Mutations in an antibody Fv directed at a spider PUB domain

A helical glutamate, with a valine one turn before it and a leucine one turn after, marks the site on this target, a PUB domain-containing protein from Araneidae. All structures and binding effects here are computed, and none of the antibodies has been made or assayed.

Target: MLDKQSLCRYMGDLISGNDSKVSRTAIETLLTIHRNILYNEKDVHFRAINPDNPNFNEKVWSVVPARMFMKKCGWVPAHNRIFFNSDEALVDIIEILLQYR

Starting Fv: VH: EVQLVESGGGVVQPGRSLRLSCAASGFNSSYFYMHWVRQAPGRGLEWVAVISSDGSEKHYVDSVKGRFTISRDNSKNTLYLQMNSLRAEDTAVYFCASRLKRGVKLDEYWGQGTLVTVSS VL: DIQMTQSPSSLSASVGDRVTITCRASQSVNAKLNWYQQKPGKAPNLLIFAYELLYSGVPSRFSGSGSGTEFTLTISSLQPEDFAAYYCLQYFNYPWTFGQGTRLEIK

Predicted structure:
């Protein structure tokens, strides 16, 4: 079951602990990631991310509350990637991100 | 194919009772929240009531509290609305609705509606 | 209860026009807002959920946006089948509440 309280807490930490450009960029990137899964359910490409990708790392993974948010959403590491398969949580995740946008 | 079919509408006098049914087919409704929404002729939509999957949580719009009871029989895959002490302002088409989440897929289903007319 | 106020209450437009309909909430609804289309004698059809997410099968000319307590449904290029009534719904708190509706008519 998705821990919505922790997710909202991480979004609060993201906003309060970073300048607005950093927090907005992280939230918009997280929205893009999860909307792509929603709109492309059958394309598993959207469910895997290399956290060392420079663009993703700079915008999300190196920003501690944003990384913790993704982990709490159900992104699990395997090898050198993170994967998402918590389909039942996806709409709730997007709604939380939209709440803090 | 998912289908919701309402029945039990009709013409009744004020103060009388009516029981609406919503038969679900093509899915097991016992896993989902079920809603009643009504629409008076020529008017807008009004949410009426909701019941949780196990029946333990129920909510109503204030105008029907104490008069209407939402219930479900999961063994019959059927939703009910018991409407007591009916008033002229309860005249409406009554829809049942459910939102089904299958993986990332969100599906929302509505019945065709059943007309309730409360008139002397 | 959360009040939902739509504007305009009715609107005349031509095929090909860009149309916007606005819905304002009396308090925050935490992104939990739907848009519906309803044709006469039919049940409502979901267009948009979470104020911006397009429901499956809905044409991409429909879009939703919003911030805080103000939400907008946009039809980028009106088609003949789009002449209908439109409703917003907040699903954040019980009782759930619809806007009063907007009737979109052919000019």
């Amino acid at each position: 079951m998705l821990d919505k309280q922790s997710l909202c807490r991480y979004m609060g930490d993201l906003i309060s602990g970073n300048d607005s450009k950093v927090s907005r960029t992280a939230i918009e990137t997280l929205l893009t990631i999860h909307r792509n899964i929603l709109y492309n359910e059958k394309d598993v490409h959207f469910r895997a991310i290399n956290p060392d990708n420079p663009n993703f790392n700079e915008k999300v993974w190196s920003v501690v509350p944003a990384r913790m948010f993704m982990k709490k959403c159900g992104w699990v590491p395997a090898h050198n990637r993170i994967f998402f398969n918590s389909d039942e949580a996806l709409v709730d995740i997007i709604e939380i991100l939209l709440q803090y946008r | 194919e998912v289908q919701l079919v309402e029945s039990g509408g009709g013409v009744v006098q004020p103060g009388r009772s009516l029981r609406l049914s919503c038969a679900a087919s093509g899915f097991n409704s016992s896993y989902f929240y079920m809603h009643w929404v009504r629409q008076a002729p020529g008017r807008g939509l009004e949410w009426v009531a909701v019941i949780s999957s196990d029946g333990s949580e129920k909510h109503y719009v204030d105008s029907v509290k104490g008069r209407f009871t939402i219930s479900r029989d999961n063994s019959k895959n059927t939703l009910y609305l018991q409407m007591n002490s009916l008033r002229a302002e309860d005249t409406a088409v009554y829809f049942c609705a459910s939102r089904l989440k299958r993986g990332v897929k969100l599906d929302e289903y509505w019945g065709q509606g059943t007309l309730v007319t409360v008139s002397s | 209860d959360i009040q939902m106020t739509q504007s305009p209450s009715s609107l005349s437009a031509s095929v090909g026009d860009r149309v916007t309909i606005t819905c304002r909430a009396s308090q925050s609804v935490n992104a939990k807002l739907n848009w519906y289309q309803q044709k006469p004698g039919k049940a409502p059809n979901l267009l948009i959920f979470a104020y911006e997410l397009l429901y499956s099968g809905v044409p991409s000319r429909f879009s939703g946006s919003g911030s805080g307590t103000e939400f907008t449904l946009t039809i980028s290029s009106l088609q003949p089948e789009d002449f209908a009534a439109y409703y917003c719904l907040q699903y954040f708190n019980y009782p759930w509440t619809f806007g009063q509706g907007t009737r979109l008519e052919i000019k």

Numbering is sequential along each chain. H: and L: mark the antibody's heavy and light chains, and target residues, such as that glutamate, E95, have no prefix. Each mutant is built from and compared with the working design, the best so far.

The first mutant is H:V104G + L:N30G. The valine, in CDR-H3, rests against E41, D87 and L90, and the asparagine, in CDR-L1, against Q99. The predicted effect is neutral, and the starting design stays. Both glycines only graze the target, suggesting that the lost packing matters little or is offset.

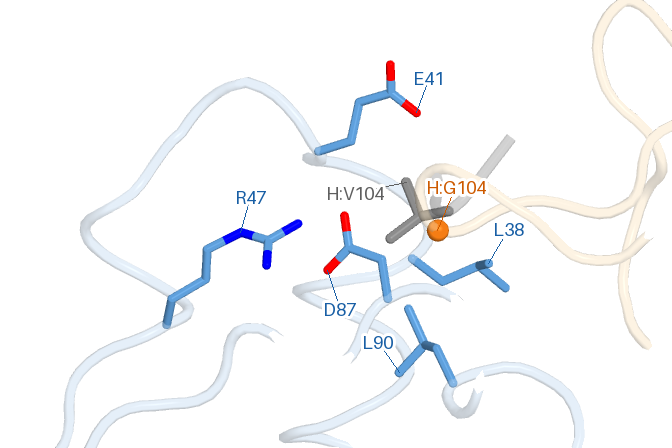
H:V104G near E41, D87 and L90, with the old side chain gray, the new residue orange and the target blue. Only one of the repeated predictions is pictured each time, with dashes for its possible hydrogen bonds; the description keeps to bonds found in a majority of the models.

H:V104I + L:Y51E changes the same valine and a CDR-L2 tyrosine that lies on L98 and hydrogen-bonds to R101. By the model, this mutant is far less likely to bind. It has no reliable placement, so contacts cannot explain the result, though a carboxylate would cover L98 poorly.

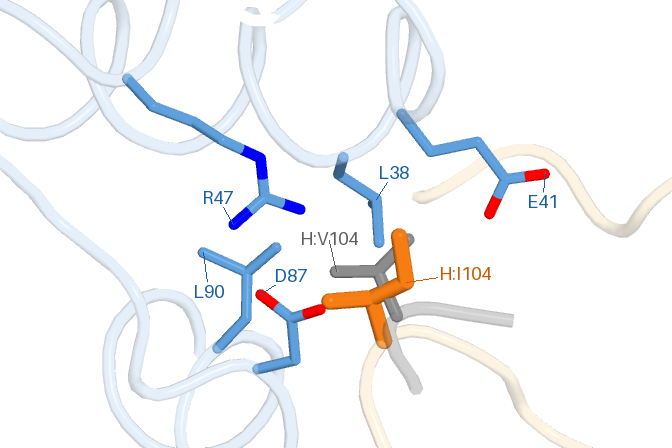
H:V104I beside E41, D87 and L90.

H:G103L + L:Y51N + L:L53Y replaces that tyrosine, a glycine brushing D87 and E88, and a leucine set against R35, L38 and I94. The predicted effect is strongly negative. No dependable complex emerges; crowding by larger side chains and loss of the ring over L98 are both possible causes.

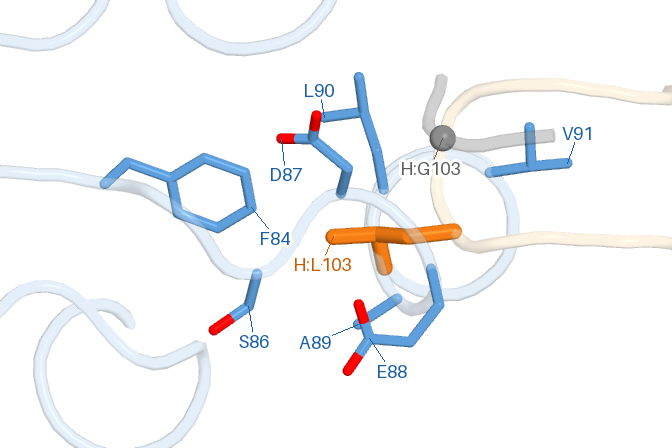
H:G103L, overlaid on the working design's pose, near D87, E88 and V91.

In L:N30G + L:L54P, the asparagine on Q99 changes along with a CDR-L2 leucine whose backbone hydrogen-bonds to Y39. The modelled interface improves, and this becomes the working design. Proline keeps the bond and adds packing against Y39, while L:A31 gains E95 and L:L53 loses L38. Proline may also steady the loop, but neither mutation is tested alone.

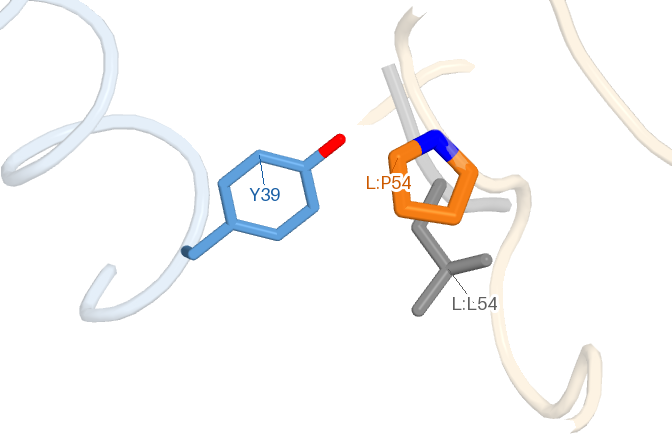
L:L54P next to Y39.

H:V104T + L:E52F alters the valine on E41, D87 and L90 and a CDR-L2 glutamate that forms salt bridges with R35 and R101 and touches L98. The pair is expected to reduce affinity sharply. The binding geometry is uncertain, but phenylalanine cannot balance the arginines' charge, a plausible cause.

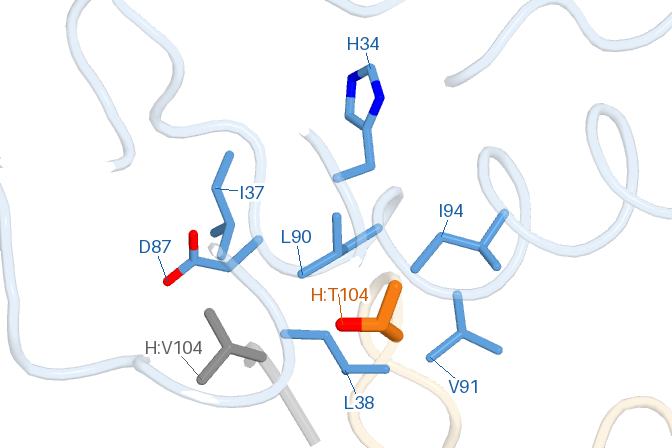
H:V104T, superimposed on the working design's pose, near L38, D87 and L90.

H:K105N + L:P54T exchanges a CDR-H3 lysine at the fringe of L38 and E41 and the proline on Y39. The modelled interface deteriorates. Asparagine hydrogen-bonds to E41, while threonine keeps the backbone bond to Y39 but loses the packing. That loss, or the removal of a positive charge near E41, may outweigh the new bond.

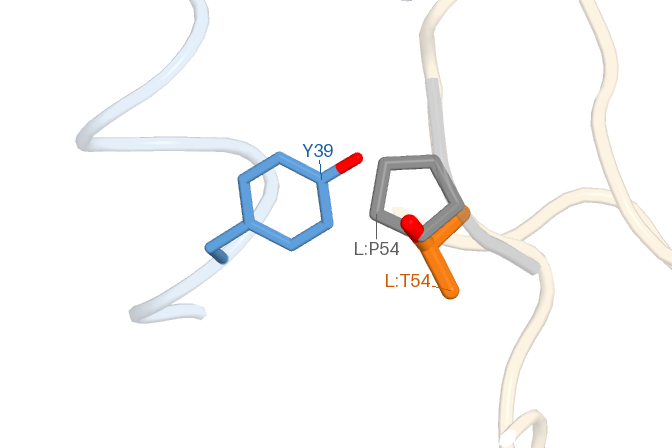
L:P54T next to Y39.

H:S53P + H:R99Y involves a CDR-H2 serine with no stable target contact and a CDR-H3 arginine that just reaches E95. Predicted binding is essentially unchanged, and neither mutation is kept. L:Y51 recovers its bond to R101, which comes and goes between models. Neither new residue engages the target, probably explaining the indifference.

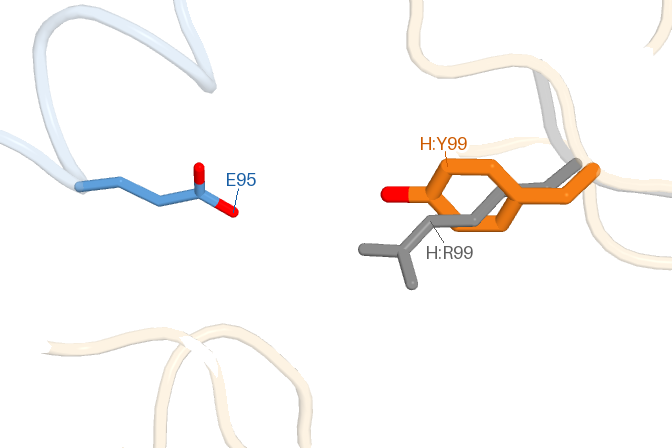
H:R99Y shown with E95.

H:G103S + L:L53F changes the glycine near D87 and E88 and the leucine on R35. Binding becomes much less likely, by the model. Serine adds no contact, whereas phenylalanine spreads over R35, L38, Y39, I94 and L98, and L:P54 loses its packing on Y39. The broader contact does not explain the decline, though the ring might strain the loop's fit.

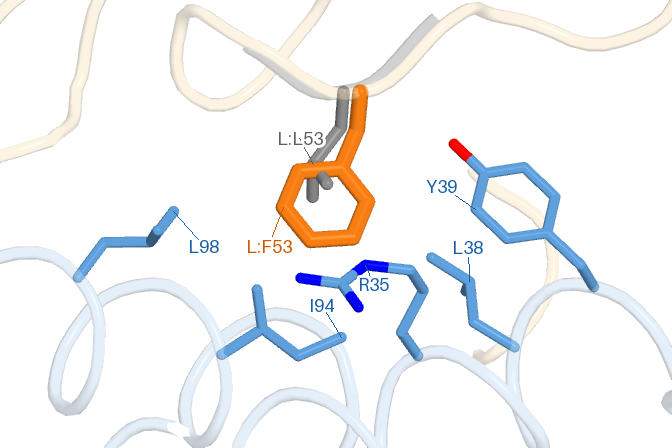
L:L53F among R35, L38, Y39, I94 and L98.

H:M34I + H:K105R replaces a CDR-H1 methionine without steady target contact and the lysine bordering L38 and E41. The predicted effect is positive, and both mutations enter the working design. Isoleucine stays off the target, arginine touches it only lightly, and L:Y51 regains its bond to R101. These contacts explain little; altered packing within the antibody or arginine's reach toward E41 could contribute.

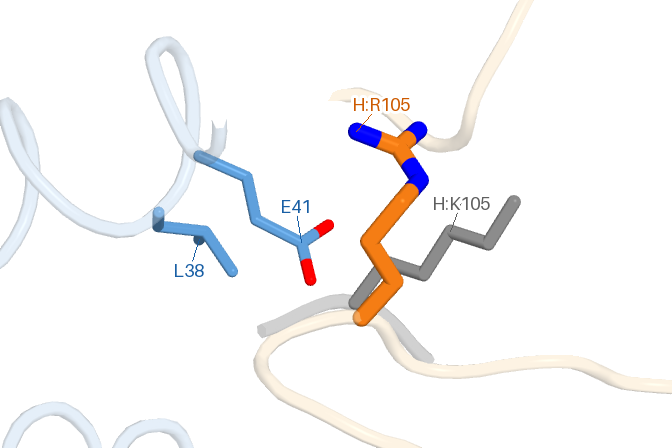
H:K105R near L38 and E41.

H:G103F + H:V104G alters the glycine skimming E41, D87 and E88 and the valine lying on E41, D87 and L90. It is expected to reduce affinity and is set aside. H:G104 forms a main-chain hydrogen bond with the backbone of D87, but the phenylalanine scarcely meets the target. The bond may not repay the cost of reshaping the loop.

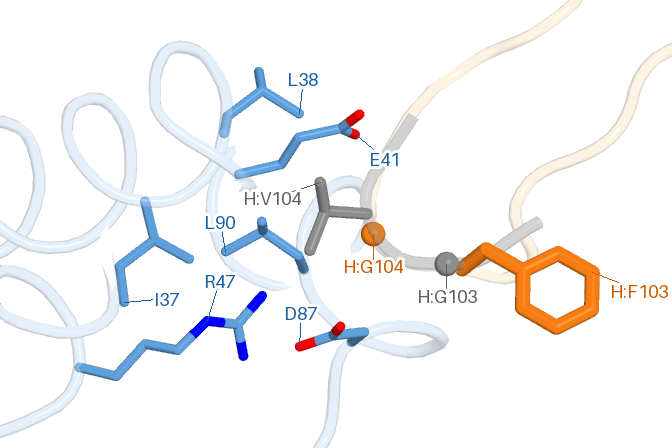
H:G103F + H:V104G near E41, D87 and L90.

H:G103N + L:L53R + L:P54M changes the same glycine, the leucine now against R35, I94 and L98, and the proline bonded to Y39. A large loss of affinity is predicted. The model finds no convincing arrangement. An arginine beside R35 could be repelled, although the other mutations may share responsibility.

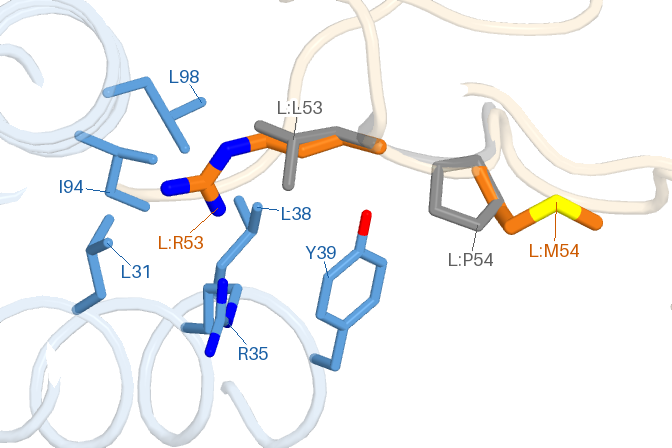
L:L53R + L:P54M, overlaid on the working design's pose, near R35, Y39, I94 and L98.

H:R105K + L:A50I reverts the arginine near L38 and E41 and enlarges a CDR-L2 alanine that lightly touches E95 and L98. The modelled interface deteriorates markedly. Isoleucine presses on E95 and L98, and CDR-L1 gains packing, so contacts offer no clear reason. Since earlier working designs tolerate the lysine, crowding by isoleucine is a reasonable but unproven suspect.

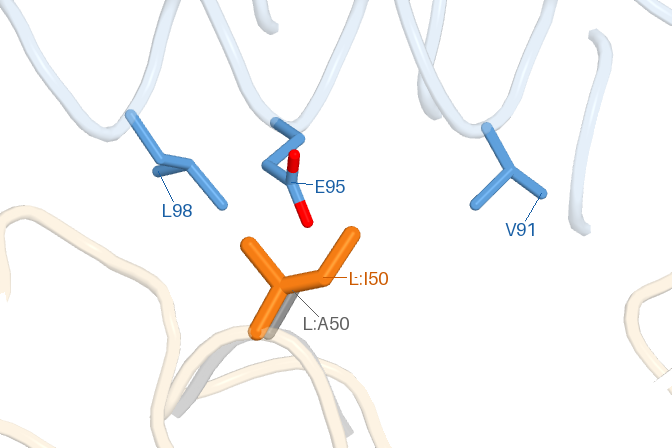
L:A50I facing V91, E95 and L98.

H:L100S + H:G103F + H:V104G replaces a CDR-H3 leucine lacking stable target contact, together with the glycine and valine next to E41 and D87. This combination is expected to enhance affinity and becomes the working design. H:G104 again bonds to the D87 backbone. H:K101 gains a salt bridge with E95 and takes over V91 from L:F49, although it also nears the like-charged K4. The other two mutations are unfavorable as a pair, so H:L100S makes the difference here. As serine does not engage the target, it probably lets the loop settle differently.

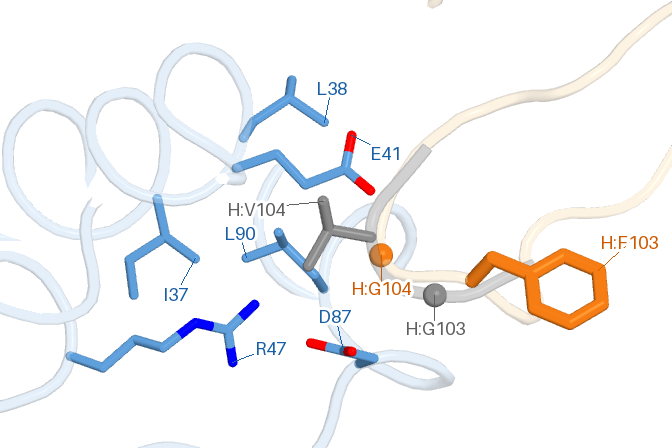
H:G103F + H:V104G with E41, R47, D87 and L90.

H:R102N + L:L53F + L:P54I changes an arginine whose backbone bonds to that of E88, the leucine on R35 and L98, and the proline bonded to Y39. The model rates binding far less likely. With no trustworthy pose the cause is open, though this is another unfavorable mutant with a larger residue replacing L:L53.

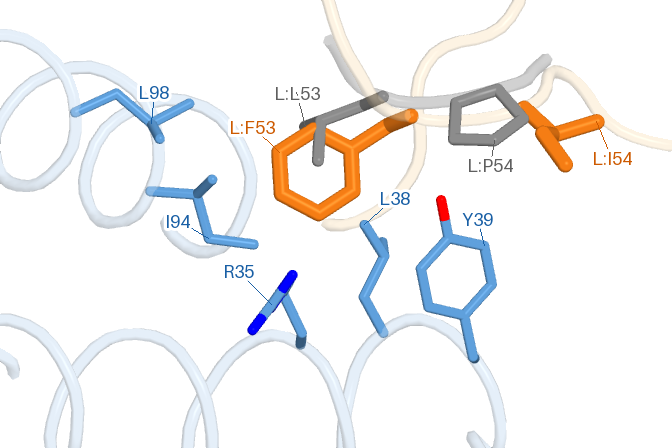
L:L53F + L:P54I near R35, Y39 and L98.

H:R102G + H:L106Y alters that arginine and a CDR-H3 leucine in slight contact with V91. The predicted effect is heavily negative. The bond to E88 disappears, tyrosine gains nothing, and light-chain packing on E95 and L98 thins. Glycine may leave the loop too flexible to hold its backbone against the target.

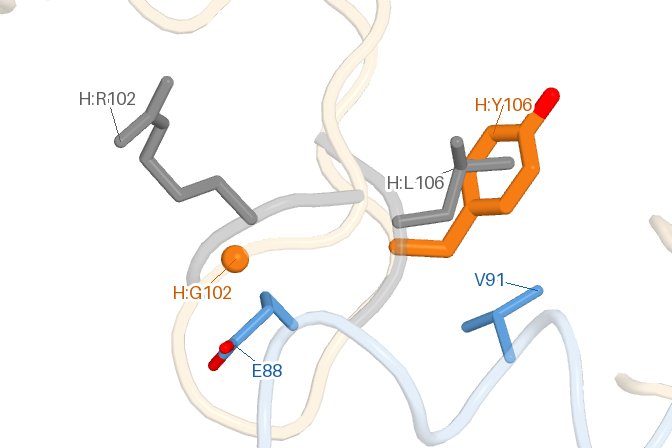
H:R102G + H:L106Y with E88 and V91.

H:G104K + L:Y91K replaces the glycine bonded to D87 and a CDR-L3 tyrosine that lies against E95 and hydrogen-bonds to it. Expected affinity falls steeply. H:K104 forms a salt bridge with E41 but gives up the D87 bond, L:K91 leaves the target, and H:K101 loses V91 and a salt bridge with D92. Extra positive charge apparently cannot substitute for well-placed contacts, even on an acidic surface.

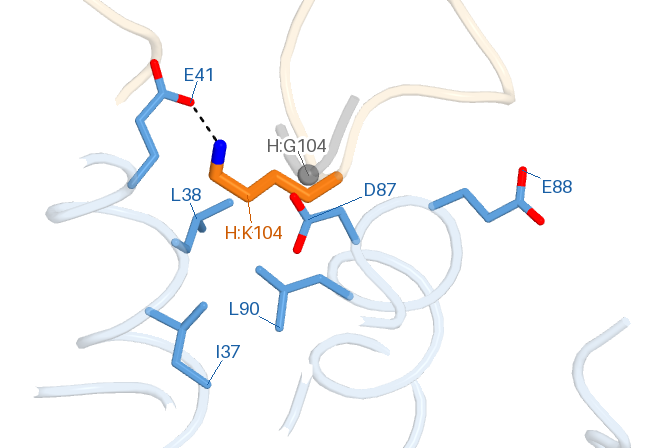
H:G104K near L38, E41 and D87.

The best design overall carries H:M34I + H:L100S + H:G103F + H:V104G + H:K105R + L:N30G + L:L54P. By the model it is far more likely to bind than the start, and its interface is predicted with confidence.

Final Fv: VH: EVQLVESGGGVVQPGRSLRLSCAASGFNSSYFYIHWVRQAPGRGLEWVAVISSDGSEKHYVDSVKGRFTISRDNSKNTLYLQMNSLRAEDTAVYFCASRSKRFGRLDEYWGQGTLVTVSS VL: DIQMTQSPSSLSASVGDRVTITCRASQSVGAKLNWYQQKPGKAPNLLIFAYELPYSGVPSRFSGSGSGTEFTLTISSLQPEDFAAYYCLQYFNYPWTFGQGTRLEIK

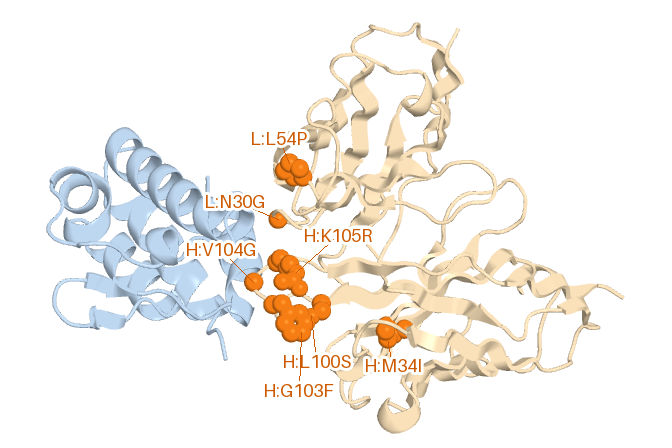
The final complex, with the target pale blue, the antibody pale orange and the side chains that differ from the start as orange spheres.

The predictions favor a binder that meets the target's acidic stretch with positioned charges and hydrogen bonds. H:K101 pairs with D92 and E95 while covering V91, L:K32 and L:Y91 converge on E95, and H:R105 pairs with E41. The backbones of H:R102 and H:G104 bond to E88 and D87, and the phenylalanine-glycine pair in this loop is favored when H:S100 accompanies it.

On the basic and hydrophobic side, the model prefers an acid, L:E52, between R35 and R101, an aromatic ring, L:Y51, over L98, and a proline, L:P54, bonded to Y39, with a small L:A50 and a medium aliphatic L:L53. Changes to avoid are added bulk at those last two positions and replacement of L:Y51, L:E52, L:Y91 or H:R102. Each appears only in mutants with far poorer predicted binding, although always alongside other mutations.